# Mutations in a minibinder against cytochrome c oxidase assembly factor 6

The binder covers a helical surface of cytochrome c oxidase assembly factor 6 where tryptophan, tyrosine and phenylalanine rings lie among arginines and lysines. The 72-residue minibinder meets this surface mainly through its second and third helices.

Target sequence: MSAPNASQRKACWDARDELWKCLDVNKDLTSACEKHQREFEANCPAQWVKYFSKRRDFLKYKEKIEKEGYEPTEGASKL

Starting binder sequence: SLENMSREEKIALLSKKLKEIKKELENGEDFDIVYEKAEKIMFEFLQVVKGPTDIEMQELMDKFNKLLEKYQ

Backbone model:
């Protein structure tokens, strides 16, 4: 019972890692990593695909904010 | 339900559940069982996260992920 869940879980998280490595090398160019994306989606339950995709989006957003400064709210000042 | 809670209440609840999951893992509970519990919590809260600007919620969700990575 637990062994099949562990194996399925490993396949999903490993496929995520391989996709993220490909994206890192290719500067997030998704067209360069389409096979990795398909493997990720094939090996992970849909909700984990959504979760990990949103986690990567969050990390990329956070990186963008740090490079460009904060969101303008009160003024046009930039860092 | 979560949608009726304030943001501060959601953060407090998610933080509490993270501590509970962490304690279960530290106590050697069956990882497959704990993973399934954590999954349910993470996916429930994923539905109410507003997006990348919801920093505190996103960081707590990330802590769940890191905790599971550590023990699997």
């Amino acid at each position: 019972m637990s062994a099949p869940n562990a194996s399925q879980r490993k396949a999903c998280w490993d496929a995520r890692d391989e996709l993220w490595k490909c994206l890192d090398v290719n500067k997030d160019l998704t067209s360069a990593c389409e096979k990795h994306q398909r493997e990720f989606e094939a090996n992970c339950p849909a909700q984990w695909v959504k979760y990990f995709s949103k986690r990567r989006d969050f990390l990329k957003y956070k990186e963008k904010i740090e490079k460009e400064g904060y969101e303008p709210t009160e003024g046009a000042s930039k860092l | 339900s979560l949608e009726n809670m304030s943001r501060e209440e959601k953060i407090a609840l998610l933080s509490k559940k993270l501590k509970e999951i962490k304690k279960e893992l530290e106590n050697g509970e069956d990882f497959d069982i704990v993973y399934e519990k954590a999954e349910k919590i993470m996916f429930e809260f994923l539905q109410v996260v507003k997006g990348p600007t919801d920093i505190e919620m996103q960081e707590l969700m990330d802590k769940f992920n890191k905790l599971l990575e550590k023990y699997q």

Every structure and binding outcome here comes from computation, and none from measurement. Each step mutates the reference, the best design so far, which is initially the starting binder.

## Step 1: L46Y/Q47Y

Think of L46Y/Q47Y as a large downgrade to predicted binding. On helix 2, binder Y46 keeps leucine's contacts with target K50, Y51 and K54 and adds a backbone hydrogen bond to K54, while binder Y47 only grazes the target. Farther away, target W13 loses its contacts with binder Y35 and L68, suggesting that the added bulk disturbs how the helices sit.

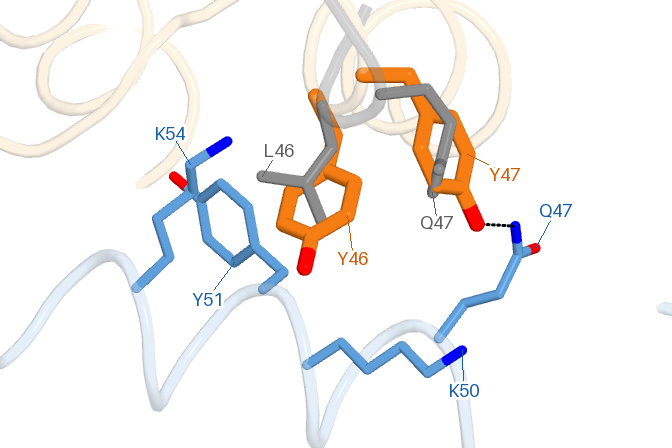
L46Y/Q47Y, with old side chains in gray, new ones in orange, and target Q47, K50, Y51 and K54 in blue. Only one of the repeated predictions is pictured each time, with dashes for its possible hydrogen bonds; only those that persist from model to model count as bonds in the text.

## Step 2: I55Y/N65Q

Given I55Y/N65Q, the variant is expected to surpass the reference in binding the target. On helix 3, binder I55 only brushes target F58, whereas tyrosine rests against both F58 and K62. Binder Q65 retains asparagine's contacts with target W13, Y51 and R55 and also reaches F52. Either longer side chain may supply the gain, and both are carried forward in the new reference.

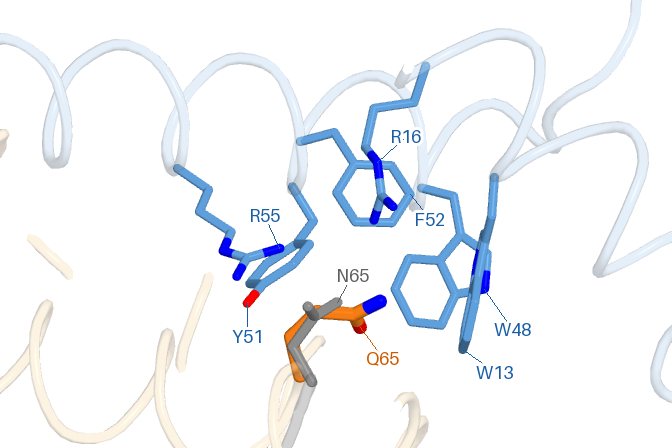
N65Q beside target W13, Y51, F52 and R55.

## Step 3: Q65I/K66F

Once Q65I/K66F is introduced, the predicted interaction with the target weakens. Binder I65 keeps target Y51 and F52 and gains W48, but gives up glutamine's contacts with W13 and R55. Binder F66 finds no lasting partner, where lysine skimmed target R55. A short, branched side chain may span this partly polar site less well than glutamine.

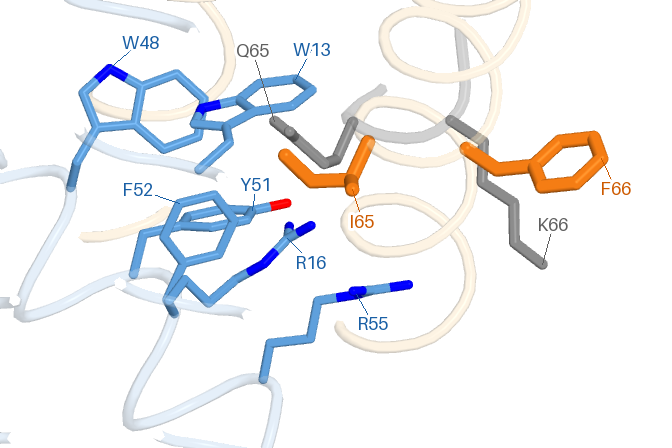
Q65I/K66F near target W13, W48, Y51, F52 and R55.

## Step 4: Q58W/M61V

The Q58W/M61V mutant is predicted to bind about as well as the reference. Binder W58 extends beyond target F58 to Y51, K54 and R55. Binder V61 still touches target Y51 but lacks methionine's backbone hydrogen bond, and binder P52 leaves target Y61. Gains and losses may cancel, and the reference is unchanged.

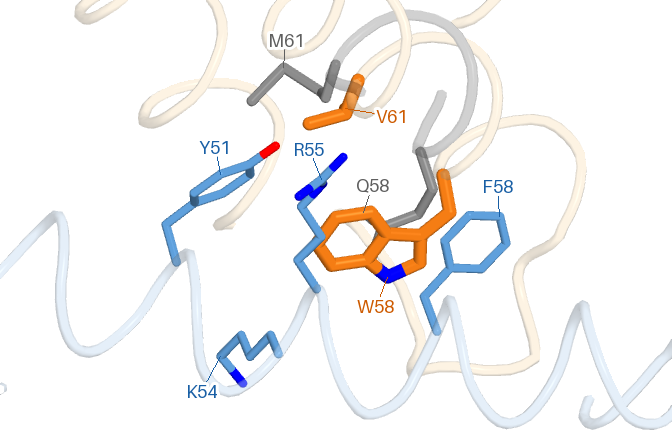
Q58W/M61V with target Y51, K54, R55 and F58.

## Step 5: Y55Q/E59Y

Y55Q/E59Y amounts to a large downgrade in computed binding. Neither new residue holds a steady contact, so binder position 55 no longer covers target F58 and K62, and the salt bridge from binder E59 to target K62 disappears. The binder also shifts on the target, suggesting that this end of helix 3 serves as an anchor.

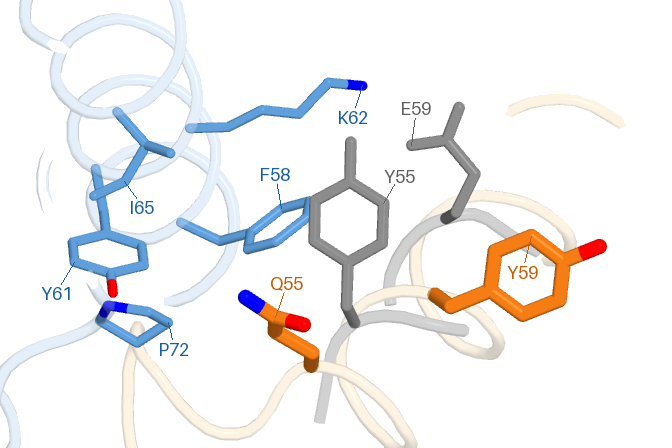
Y55Q/E59Y with target F58, Y61, K62 and I65.

## Step 6: Y55E/Q65D

Given Y55E/Q65D, binding is expected to fall far short of the reference. The binder cannot be placed reliably, so its new contacts are unknown. Both mutations put carboxylates where neutral side chains lay against target rings, and the cost of stripping water from these charges may outweigh any attraction to nearby basic residues.

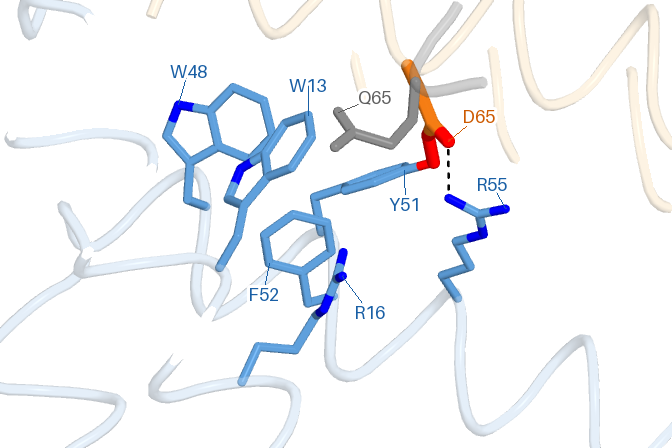
Q65D with target W13, R16, Y51, F52 and R55.

## Step 7: F31S/Y55T

Once F31S/Y55T is introduced, the modelled interaction weakens sharply. Binder S31 hardly reaches target R9, against which phenylalanine rested, and binder T55 only skims target F58 and Y61 in place of tyrosine's packing. Removing a ring at each end of the interface plausibly explains the decline, though their shares cannot be separated.

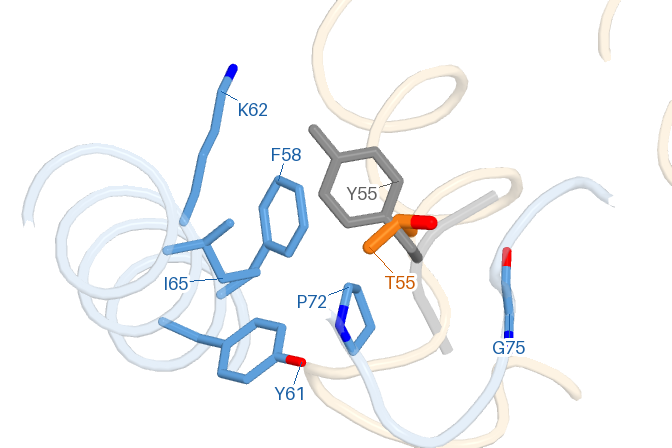
Y55T near target F58, Y61, K62 and I65.

## Step 8: L46N/Q47K

The L46N/Q47K mutant is predicted to bind more avidly than the reference. Binder N46 stays against target Y51 and trades leucine's packing with K50 and K54 for a backbone hydrogen bond to K54. Binder K47 makes only glancing contact. Elsewhere, binder F43 gains target Y51, and binder Q58 forms hydrogen bonds to target R55.

Binder Y46 also bonded to target K54 in step 1, so that bond alone is an unlikely explanation. A compact polar residue may instead let its neighbours settle. Both mutations join the reference.

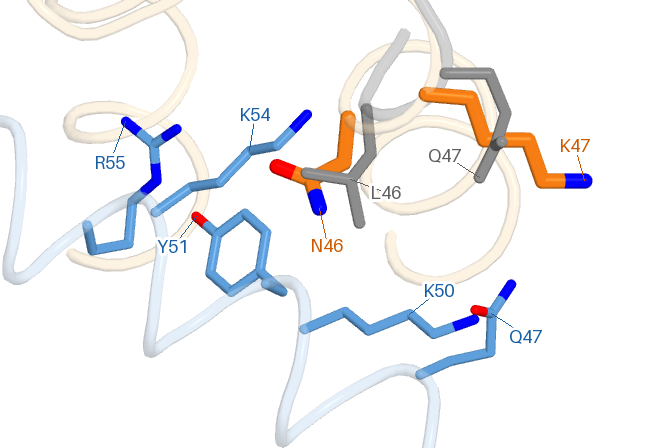
L46N/Q47K beside target Q47, K50, Y51, K54 and R55.

## Step 9: F31Y/M61L

Think of F31Y/M61L as roughly neutral for predicted binding. Binder Y31 lies against target R9 as phenylalanine does, and binder L61 reproduces methionine's contacts with target Y51 and R55. These conservative replacements appear tolerated despite some altered contacts at binder Q58 and Q65, but they are not carried forward.

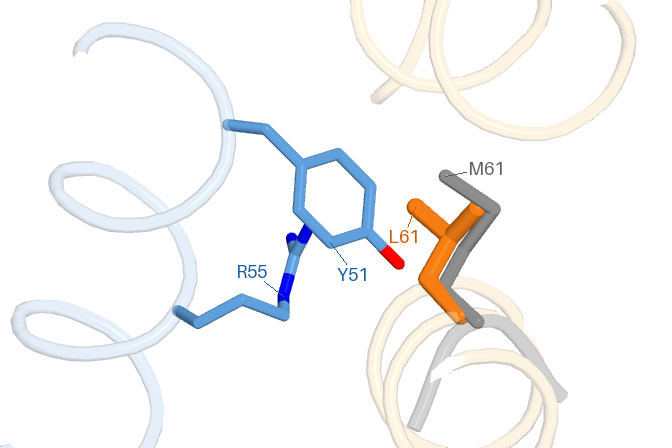
M61L beside target Y51 and R55.

## Step 10: E39L/Q58R

Given E39L/Q58R, the variant is expected to bind far less well than the reference. Binder L39 still touches target W48 but cannot accept its hydrogen bond as glutamate does. Binder R58 loses glutamine's hydrogen bonds to target R55 and brings a positive charge close to target K54. Repulsion within this basic patch is a plausible cause.

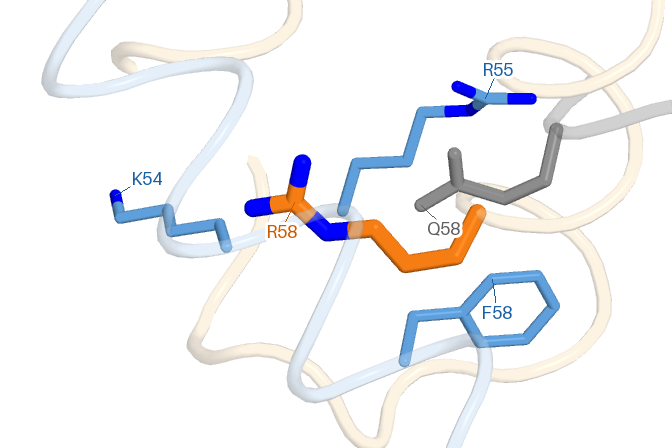
Q58R with target K54, R55 and F58.

## Step 11: E39S/Q72N

Once E39S/Q72N is introduced, the predicted interaction persists essentially unaltered, and the reference stays. Binder S39 touches target W48 without glutamate's hydrogen bond. At the binder's C terminus, N72 keeps the hydrogen bond to target R9 but leaves W13. The bond to target W48 thus seems dispensable, which points toward Q58R as the larger problem in step 10 without proving it.

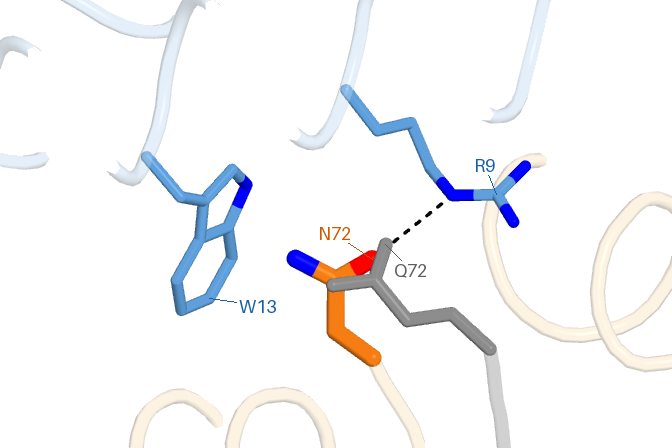
Q72N near target R9 and W13.

## Step 12: Y35H/Q65W

The Y35H/Q65W mutant is predicted to bind less avidly than the reference. On helix 2, binder H35 retains target R9 but loses tyrosine's packing with W13 and W48 and its hydrogen bond to W48. Binder W65 gains target R16 and R55 while leaving W13. Poorer coverage of the target's tryptophans may account for the loss.

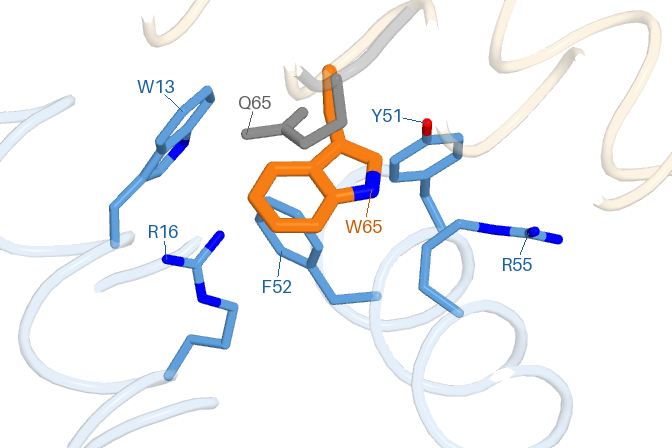
Q65W with target W13, R16, Y51, F52 and R55, the old binder overlaid on the new pose.

## Step 13: F43V/L68Y

Think of F43V/L68Y as a severe downgrade to predicted binding. Binder F43 spans target Q47, W48 and Y51, whereas valine reaches only Q47. Binder Y68 gains packing with target W13 and W48 and a hydrogen bond to W13, which leucine merely grazed. However, binder Y35 loses target W13 and binder E39 loses target W48, so the new ring may displace existing contacts while valine leaves a gap.

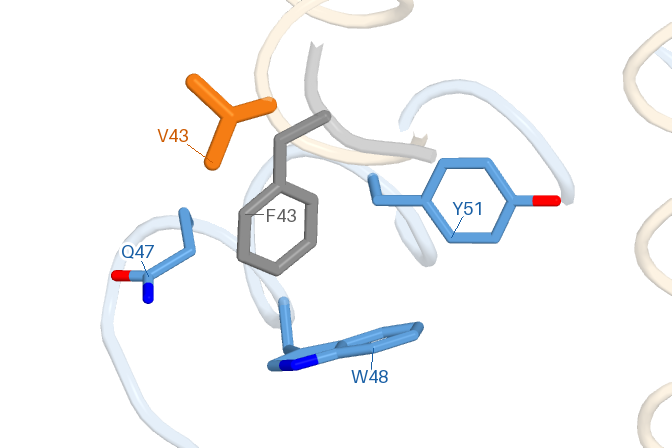
F43V with target Q47, W48 and Y51.

## Step 14: E59Y/Q65W

Given E59Y/Q65W, expected binding falls far below that of the reference. Binder Y59 loses the salt bridge to target K62 and scarcely meets F58. Binder W65 again leaves target W13, now reaching R16, W20 and R55, and binder E69 comes near the like-charged target D17. The drop exceeds that of step 12, which shares Q65W, consistent with a useful role for binder E59.

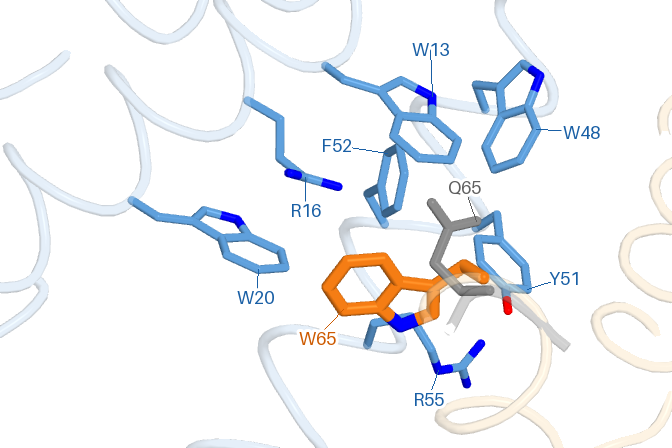
Q65W among target W13, R16, W20, Y51, F52 and R55.

## Step 15: E20K/Y55I

Once E20K/Y55I is introduced, the computed interaction weakens. Binder position 20, on helix 1, has no lasting target contact with either residue. Binder I55 touches only target Y61, whereas tyrosine also covers F58 and K62, and binder F43 loses target W48 and Y51. Removal of the tyrosine is the likelier cause.

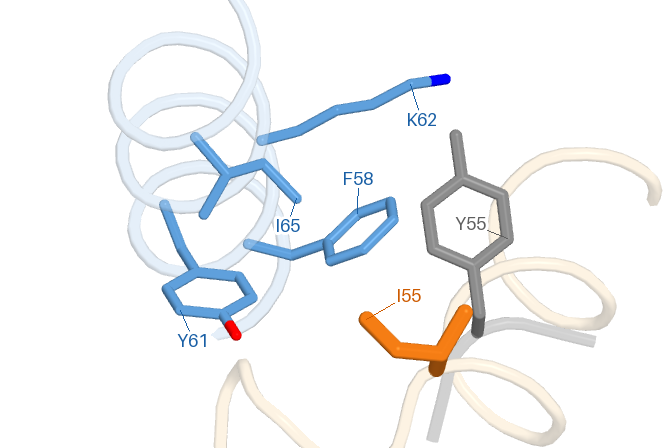
Y55I near target F58, Y61, K62 and I65.

## Step 16: N46F/Y55I

The N46F/Y55I mutant is predicted to bind much less avidly than the reference. Binder I55 again keeps only target Y61. Binder F46 lies against target K50, Y51 and K54 but lacks asparagine's backbone hydrogen bond. The steeper decline than in step 15, together with step 1, suggests that an aromatic ring suits position 46 poorly.

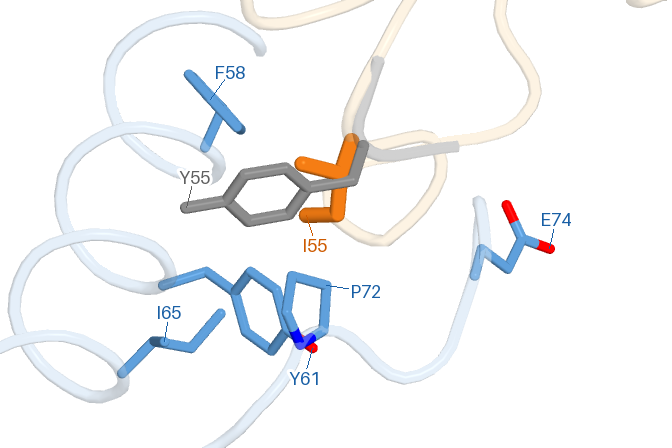
Y55I with target F58, Y61 and I65, the old binder overlaid on the new pose.

## Step 17: F43N/D62P

F43N/D62P amounts to a large downgrade in predicted binding. No dependable arrangement of the complex emerges, so only the old contacts inform the explanation. Asparagine removes the binder ring that meets target W48 and Y51. Proline removes the carboxylate paired with target R55 and probably distorts helix 3.

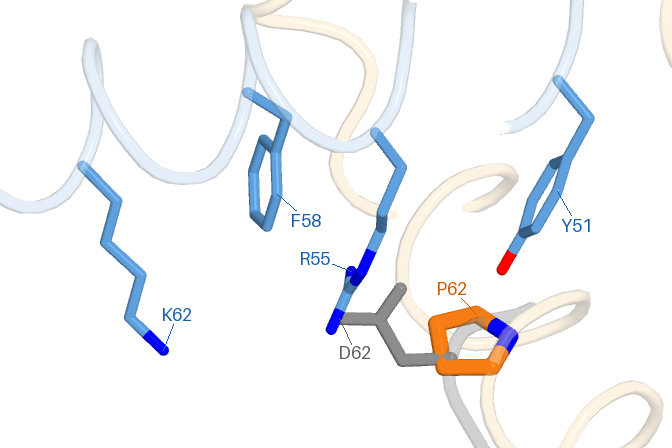
D62P with target Y51, R55, F58 and K62.

## The resulting design

The best design is the reference from step 8. It carries L46N/Q47K/I55Y/N65Q, has a confidently modelled interface, and is predicted to bind better than the starting binder.

Final binder sequence: SLENMSREEKIALLSKKLKEIKKELENGEDFDIVYEKAEKIMFEFNKVVKGPTDYEMQELMDKFQKLLEKYQ

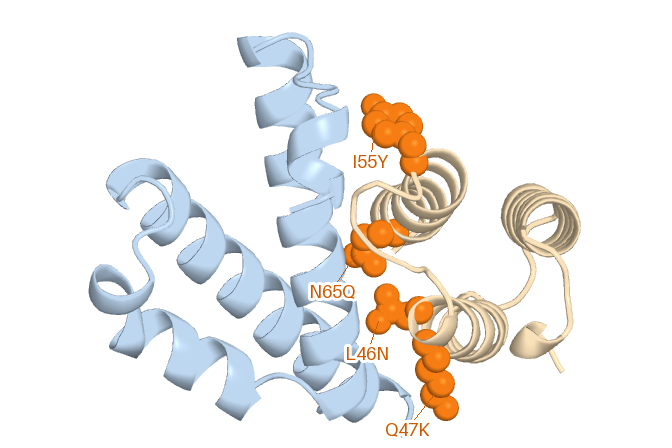
The whole final complex, with the target in pale blue, the binder in pale orange and the side chains of L46N/Q47K/I55Y/N65Q as orange spheres.

## What the target asks of a binder

Because the mutations come in pairs, preferences at single positions remain inferences. The predictions favor aromatic side chains at binder positions 35, 43 and 55. Binder Y35 covers target R9, W13 and W48, binder F43 covers target W48 and Y51, and binder Y55 covers target F58, Y61 and K62. At position 31, either phenylalanine or tyrosine serves against target R9.

Among these rings, the predictions favor neutral amides: a compact asparagine at binder position 46, and a glutamine at 65 that spans target W13, Y51 and F52. They also favor keeping acids opposite the target's basic residues, with binder E59, D62 and E69 pairing with target K62, R55 and R16, respectively, although E69 is never varied. Binder S39, W58, V61, L61 and N72 appear tolerated in the pairs tried.

The predictions disfavor variants that shrink the binder's aromatic anchors, place a ring at 46 or 59, or put isoleucine, aspartate or tryptophan at 65. The same holds for those with a positive charge at 58, beside target K54, or a proline within helix 3. Added bulk appears to help only where it reaches new target surface while leaving the main aromatic contacts in place.